# Nanobody variants against thiamin biosynthesis protein S

The target is thiamin biosynthesis protein S from Florideophyceae: MTDQYLVIQINGKPFCCESSMSIEELLSYLNISIELNLIEYNREILSSSQLHHTFIKSNDQLEIITVVGGG

The starting nanobody, numbered sequentially along its chain: QVQLQESGGGLVQPGSSLRLSCAASGFTFSNSIMHWVRQAPGKGPEWVSSISSSGGTANYATSVKGRFSISRDNPSKTLYLQMNSLRPEDSAVYYCARDDPGMWLEELINDKYRGQGTQVTVSS

Modelled complex:
């Protein structure tokens, strides 16, 4: 196989990444802290343990929702 | 040296069709995911479509889904975009681009990963 790369949507924006990445690896590449963000994958909120076992597929929709405190 | 040359643009009426072509050289075309991005005057870049290296998987922006079709011919190192049911809001310079993995596709508008573009103007 020659199709090593996929296009997904992250917060509605298209991103190109490797097909072998888990969600955890993708977040690490993007420097996104799992402590500060809620991860919604294809309309399902993922727990910390699920991030390691969930792998991207073409046309996946990932929403990264920053949980910030008020001032 | 990577070279990409778009062609096939023009001035058309709403509802018309156009087929864009992109001739590629200087890299292994059959190993690369390829993209179309566009930019209208005064607007930010907009990703349009992508196609896997084999041509087996295609992705489209919501604004063009159902109207545009991306394809490729690996032996001839050519990328295509069939644009049907064209609308005035499709008017833009269209660029083809080679993939740079691990990046946001709207950033492909930067000149090191794209051709010089072909103008599509849909008259209103």
């Amino acid at each position: 196989m020659t199709d090593q790369y996929l296009v997904i949507q992250i917060n509605g924006k298209p991103f190109c990444c490797e097909s072998s990445m888990s969600i955890e690896e993708l977040l690490s590449y993007l420097n996104i802290s799992i402590e500060l963000n809620l991860i919604e994958y294809n309309r399902e909120i993922l727990s910390s343990s699920q991030l390691h076992h969930t792998f991207i597929k073409s046309n996946d929709q990932l929403e990264i929702i920053t949980v910030v405190g008020g001032g | 040296q990577v070279q990409l040359q778009e062609s096939g643009g023009g001035l058309v009426q709403p509802g018309s069709s156009l087929r864009l072509s992109c001739a590629a050289s200087g890299f292994t075309f059959s190993n690369s995911i390829m993209h179309w991005v566009r930019q209208a005057p005064g607007k930010g870049p907009e990703w349009v479509s992508s196609i896997s290296s084999s041509g087996g998987t295609a992705n489209y922006a919501t604004s063009v889904k159902g109207r545009f079709s991306i394809s490729r011919d690996n032996p001839s190192k050519t990328l295509y975009l069939q644009m049907n049911s064209l609308r005035p809001e499709d008017s833009a310079v269209y660029y083809c681009a080679r993939d740079d993995p691990g990046m946001w596709l709207e950033e492909l508008i930067n000149d090191k990963y794209r051709g010089q573009g072909t103008q599509v103007t849909v008259s209103s």

All structures and outcomes are computed rather than measured, with each substitution judged by how a structure prediction model rates the interface.

Design 1. Nanobody isoleucine 33 changes to methionine and proline 101 to lysine. Both original residues rest against target Tyr5, and the isoleucine also meets Cys16. Predicted binding is much weaker, and no reliable complex emerges. Long, flexible side chains may fit poorly around Tyr5, but neither substitution can be blamed alone.

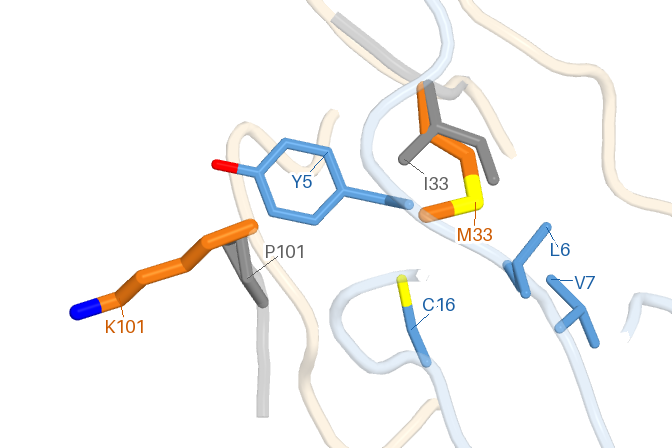
Isoleucine 33 to methionine and proline 101 to lysine, laid onto the earlier pose near target Tyr5 and Cys16, with old side chains gray, new ones orange and target residues blue. Only one of the repeated predictions is pictured each time, with dashes for its possible hydrogen bonds; the description keeps to bonds found in a majority of the models.

Design 2. In the binder's CDR3 loop, methionine 103 changes to glycine and leucine 105 to proline. Their backbones hydrogen bond to those of target Cys16 and Pro14, respectively, and the leucine lies against Val7, Pro14 and Cys16. The design is predicted to bind more weakly than the start. Its placement is uncertain, but proline lacks an amide hydrogen and glycine adds flexibility, so either could loosen the backbone pairing.

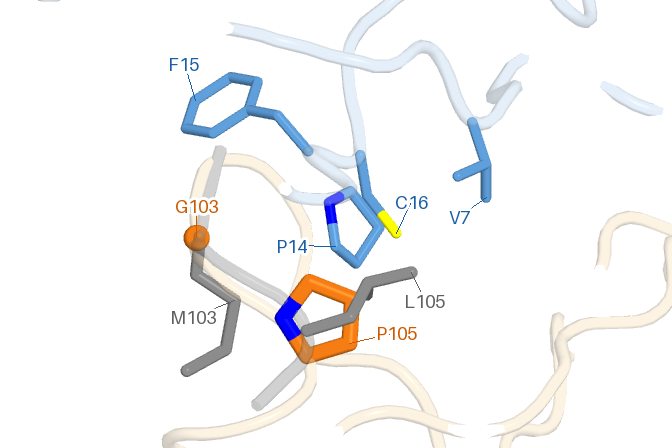
Methionine 103 to glycine and leucine 105 to proline, near target Val7, Pro14 and Cys16.

Design 3. The only substitution is leucine 105 to tyrosine, at the binder position covering target Val7, Pro14 and Cys16. It is predicted to diminish binding greatly. The model finds no dependable arrangement, perhaps because this small nonpolar patch accommodates leucine more readily than a rigid ring bearing a hydroxyl.

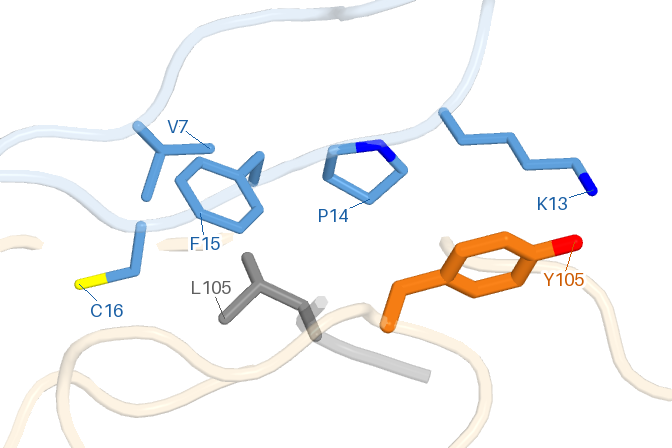
Leucine 105 to tyrosine, beside target Val7, Pro14 and Cys16.

Design 4. In CDR2, serine 52 changes to valine. The serine touches target Asp3 and hydrogen bonds to it. Predicted binding is weaker, so the starting sequence remains the current lead. The new pose is uncertain, but valine has no hydroxyl to offer a carboxylate, which may explain the loss.

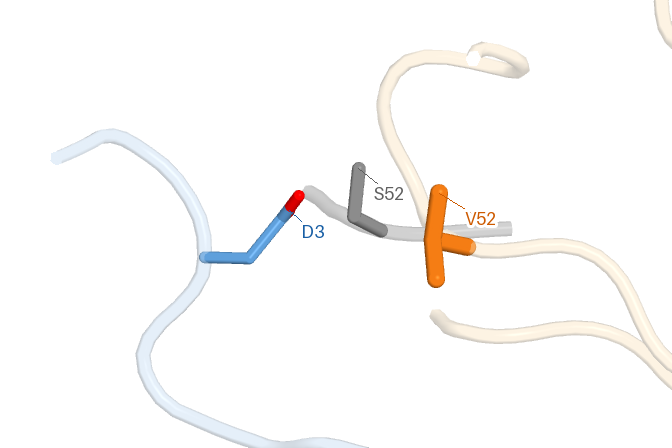
Serine 52 to valine, next to target Asp3.

Design 5. In CDR3, tryptophan 104 changes to phenylalanine. The indole sits against target Ile10, Lys13 and Phe15. Predicted binding is much stronger, and this design becomes the current lead. Phenylalanine keeps the same partners, while binder Ser50, Thr57 and Asn59 gain contacts with target Tyr5. The smaller ring probably fits the site better and lets CDR2 settle against the target.

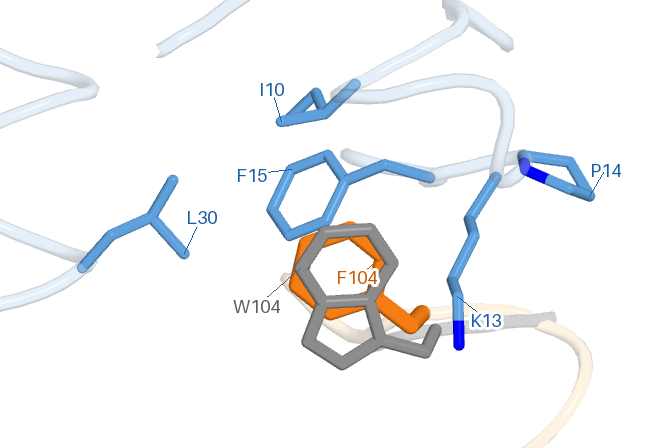
Tryptophan 104 to phenylalanine, among target Ile10, Lys13 and Phe15.

Design 6. Binder serine 50 changes to asparagine and leucine 105 to isoleucine. The serine touches target Tyr5 and bonds to it through its backbone, while the leucine covers Val7, Pro14 and Cys16. The pair is predicted to diminish binding sharply, leaving no well-defined complex. Isoleucine's branch next to the backbone might disturb the fit, as might the bulkier asparagine.

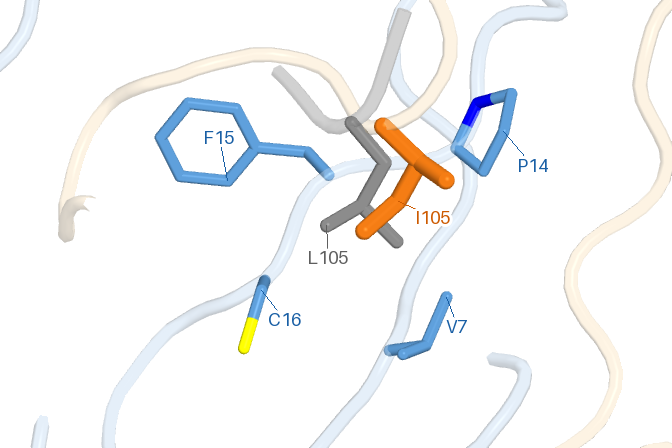
Leucine 105 to isoleucine, with target Val7, Pro14 and Cys16.

Design 7. The substitutions are serine 53 to asparagine and methionine 103 to phenylalanine. The serine hydrogen bonds to target Asp3, and the methionine's backbone pairs with that of target Cys16. This nanobody is predicted to bind far more weakly than the current lead. It cannot be placed with confidence, and the cause stays unresolved.

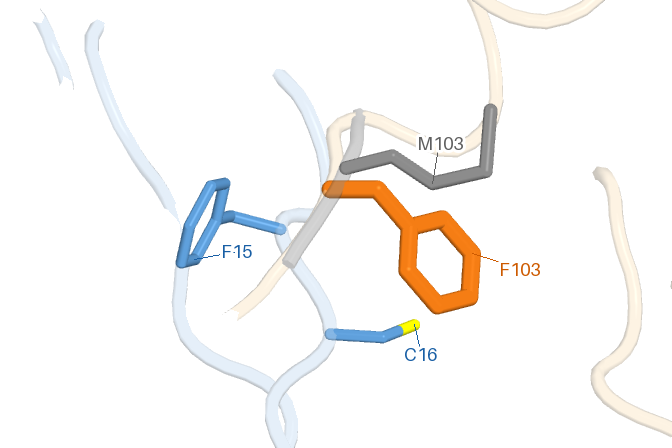
Methionine 103 to phenylalanine, near target Phe15 and Cys16.

Design 8. Binder glycine 102 changes to methionine and phenylalanine 104 to tryptophan. The glycine's backbone bonds to target Cys16 and Tyr29, and the phenylalanine meets Ile10, Lys13 and Phe15. Predicted binding is much weaker, with no trustworthy pose. Undoing the substitution of design 5 could account for this, so little can be inferred about the methionine.

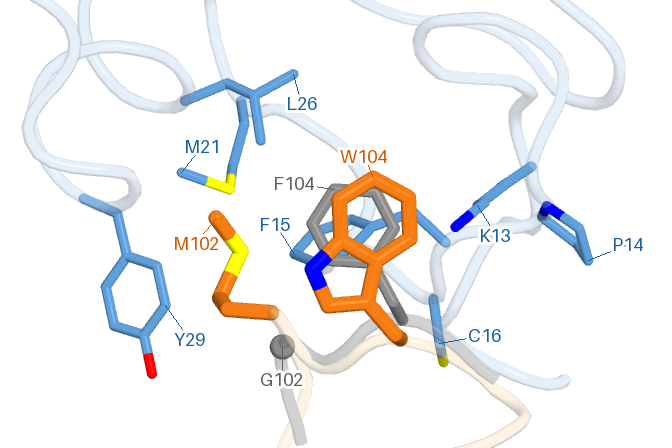
Glycine 102 to methionine and phenylalanine 104 to tryptophan, near target Lys13, Phe15 and Tyr29.

Design 9. In CDR2, serine 54 changes to glycine and threonine 57 to tryptophan. The serine hydrogen bonds to target Asp3, and the threonine leans on Tyr5. The design is predicted to bind much more weakly. Gly54 holds no steady contact and Trp57 lies against target Val7, while binder Trp47 loses Val7 and Ser50 loses Tyr5. Both the missing polar anchor and the added bulk may unsettle this side of the interface.

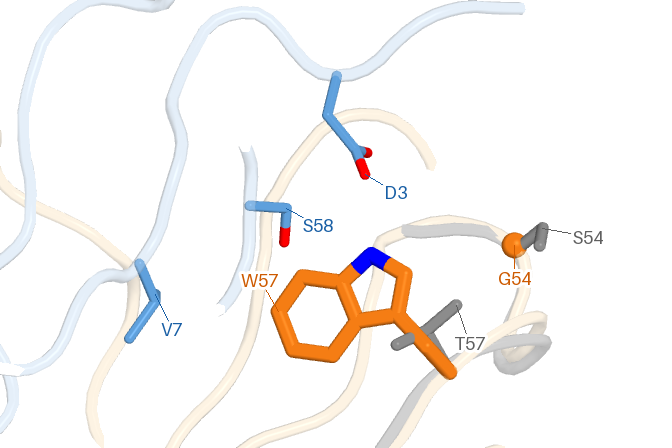
Serine 54 to glycine and threonine 57 to tryptophan, with the old binder laid onto the new pose near target Asp3, Val7 and Ser58.

Design 10. Binder phenylalanine 104 changes to tryptophan and leucine 105 to isoleucine. Between them, the original residues cover target Val7, Ile10 and the strand from Lys13 to Cys16. Much weaker binding is predicted, and the arrangement is uncertain. The return of tryptophan is a plausible cause, with isoleucine's share unknown.

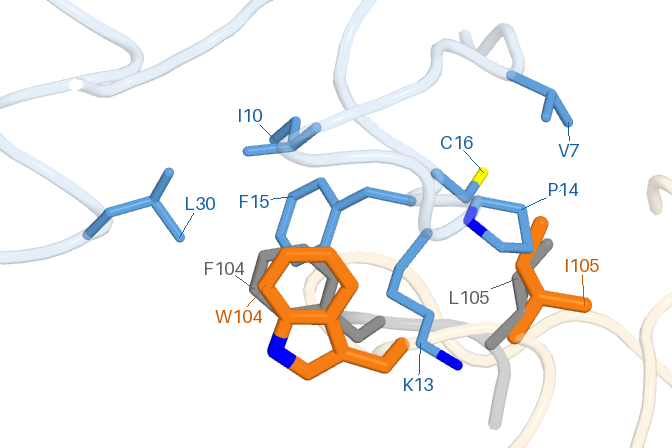
Phenylalanine 104 to tryptophan and leucine 105 to isoleucine, over target Val7, Ile10, Pro14 and Phe15.

Design 11. In CDR3, aspartate 99 changes to threonine and glycine 102 to methionine. The aspartate lies near the like charge of target Glu18, and the glycine offers only backbone bonds to Cys16 and Tyr29. The design is predicted to bind more tightly and becomes the current lead. Thr99 touches target Cys16, while Met102 keeps the backbone bonds and reaches target Phe15, Cys17, Glu18, Met21 and Tyr29. Relief of charge repulsion and burial of a largely nonpolar surface may both contribute.

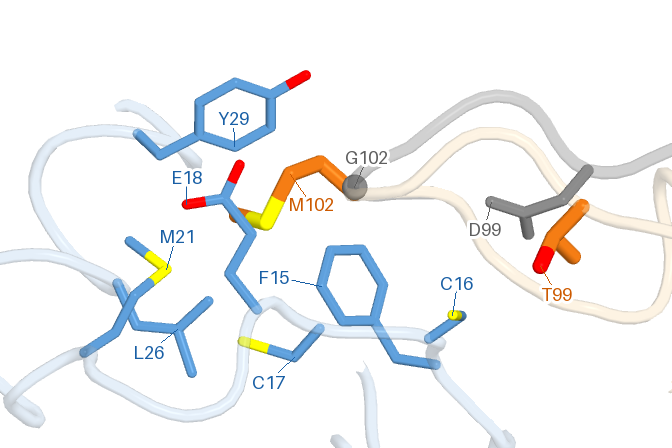
Aspartate 99 to threonine and glycine 102 to methionine, near target Cys16, Glu18, Met21 and Tyr29.

Design 12. Binder serine 53 changes to glycine and proline 101 to arginine. The serine bonds to target Asp3 through both backbone and side chain, and the proline rests on Tyr5. Together the substitutions are predicted to boost binding, and both are carried forward. Gly53 retains the backbone bond, Arg101 only grazes target Tyr5 and Cys16, and binder Trp47 regains a contact with target Val7 that design 11 lacks. Binder Met102 loses its backbone bond to Cys16, and overall the contacts do not clearly explain the gain.

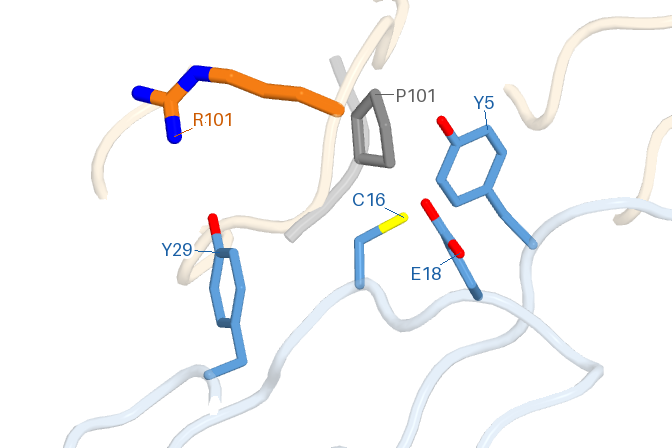
Proline 101 to arginine, near target Tyr5, Cys16 and Glu18.

Design 13. The substitutions are serine 54 to glycine and methionine 102 to tryptophan. The serine bonds to target Asp3, and the methionine occupies the patch around Phe15, Met21 and Tyr29. Predicted binding is far weaker than for the current lead. Trp102 reaches the same patch and Gly54 keeps only a backbone bond, while binder Ile33, Trp47 and Asn59 each lose a contact. The large ring may shift the nanobody, or the missing hydroxyl may matter.

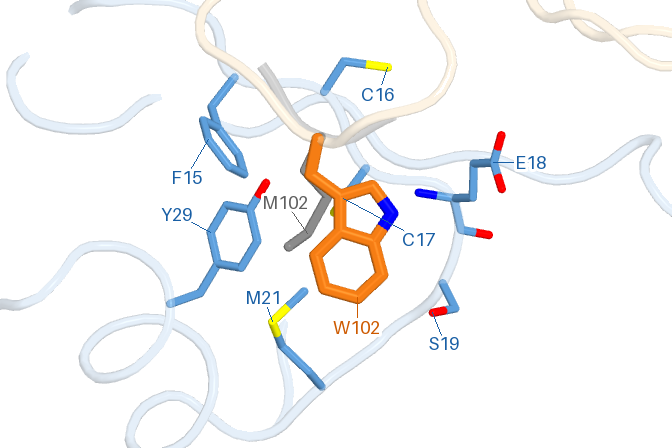
Methionine 102 to tryptophan, against target Phe15, Met21 and Tyr29.

Design 14. Binder arginine 101 changes to glutamate and leucine 105 to proline. The arginine skims target Tyr5 and Cys16, while the leucine now covers Val7, Pro14, Phe15 and Cys16. The pair is predicted to diminish binding greatly. Glu101 stays peripheral, but Pro105 loses Val7, Cys16 and the backbone bond to Pro14, and binder Phe104 leaves target Ile10. Proline's inability to donate that bond is a likely cause, although negative charge near target Glu18 could add to it.

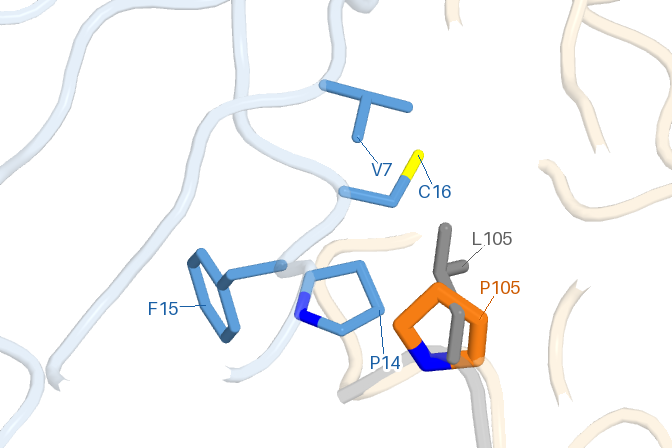
Leucine 105 to proline, beside target Val7, Pro14, Phe15 and Cys16.

Design 15. In CDR1, isoleucine 33 changes to asparagine. The isoleucine contacts target Tyr5 and Leu6 in the current lead. Weaker binding is predicted. Asn33 keeps Tyr5 but loses Leu6, and binder Leu105 parts from target Phe15. A polar amide seems less suited to this site, despite new contacts from binder His35 and Ser50 to Tyr5.

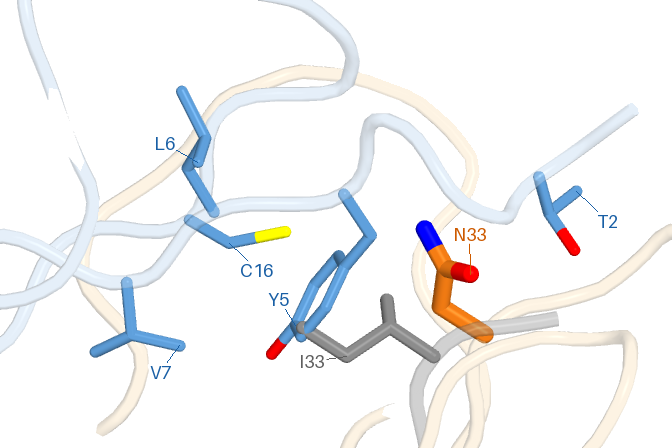
Isoleucine 33 to asparagine, near target Tyr5 and Leu6.

Design 16. Binder isoleucine 33, resting on target Tyr5 and Leu6, changes to tryptophan. The design is predicted to bind more weakly. The indole touches target Asp3, Leu6 and Val7 and hydrogen bonds to Asp3 and the Tyr5 backbone. However, binder Trp47 loses Val7, and Ser52 and Ser54 each give up an interaction with Asp3, suggesting that the ring gains its contacts at its neighbors' expense.

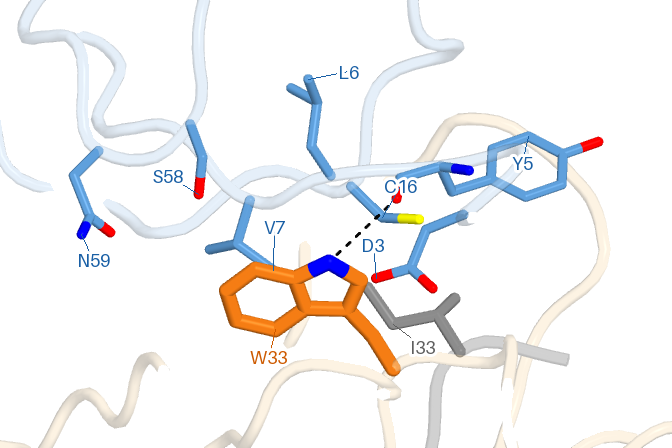
Isoleucine 33 to tryptophan, among target Asp3, Tyr5, Leu6 and Val7.

Design 17. Binder methionine 102 changes to tyrosine and leucine 105 to phenylalanine. The methionine lies on the target patch around Met21 and Tyr29, and the leucine spans Val7 and Pro14 through Cys16. Predicted binding is much weaker. Tyr102 keeps the patch and adds hydrogen bonds to target Ser19 and Tyr29, but Phe105 loses target Phe15, and contacts with Asp3, Leu6 and Val7 slip elsewhere. Either ring may push the nanobody out of its preferred seat.

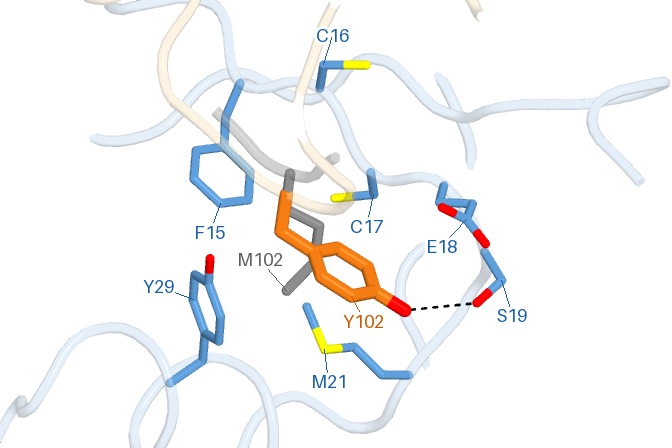
Methionine 102 to tyrosine, near target Ser19, Met21 and Tyr29.

The best overall is design 12, which carries Gly53, Thr99, Arg101, Met102 and Phe104 and is predicted to bind much more tightly than the start: QVQLQESGGGLVQPGSSLRLSCAASGFTFSNSIMHWVRQAPGKGPEWVSSISGSGGTANYATSVKGRFSISRDNPSKTLYLQMNSLRPEDSAVYYCARTDRMMFLEELINDKYRGQGTQVTVSS

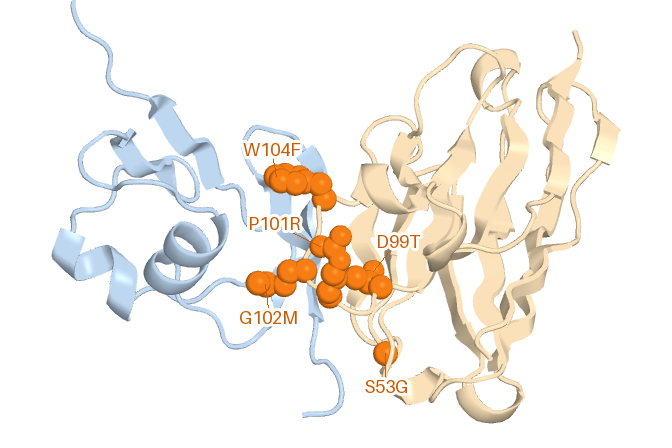
The whole final complex, with the target pale blue, the binder pale orange and side chains that differ from the start as orange spheres.

The predictions favor a CDR3 that pairs its backbone with target Cys16 and Pro14 through positions 103 and 105, and covers the adjoining surface with moderately sized nonpolar side chains. The clearest preferences are phenylalanine over tryptophan at 104 and leucine over tyrosine at 105. Flexible Met102 and neutral Thr99 are favored as a pair, as are Gly53 and Arg101. Elsewhere, the models prefer aliphatic Ile33 against target Tyr5 and Leu6, and small hydroxyl side chains near target Asp3 at binder position 52 and, less certainly, 54. They argue against polar or oversized residues at 33 and, on the evidence of paired substitutions, against proline at 105, aromatic rings at 102 and acidic residues near target Glu18.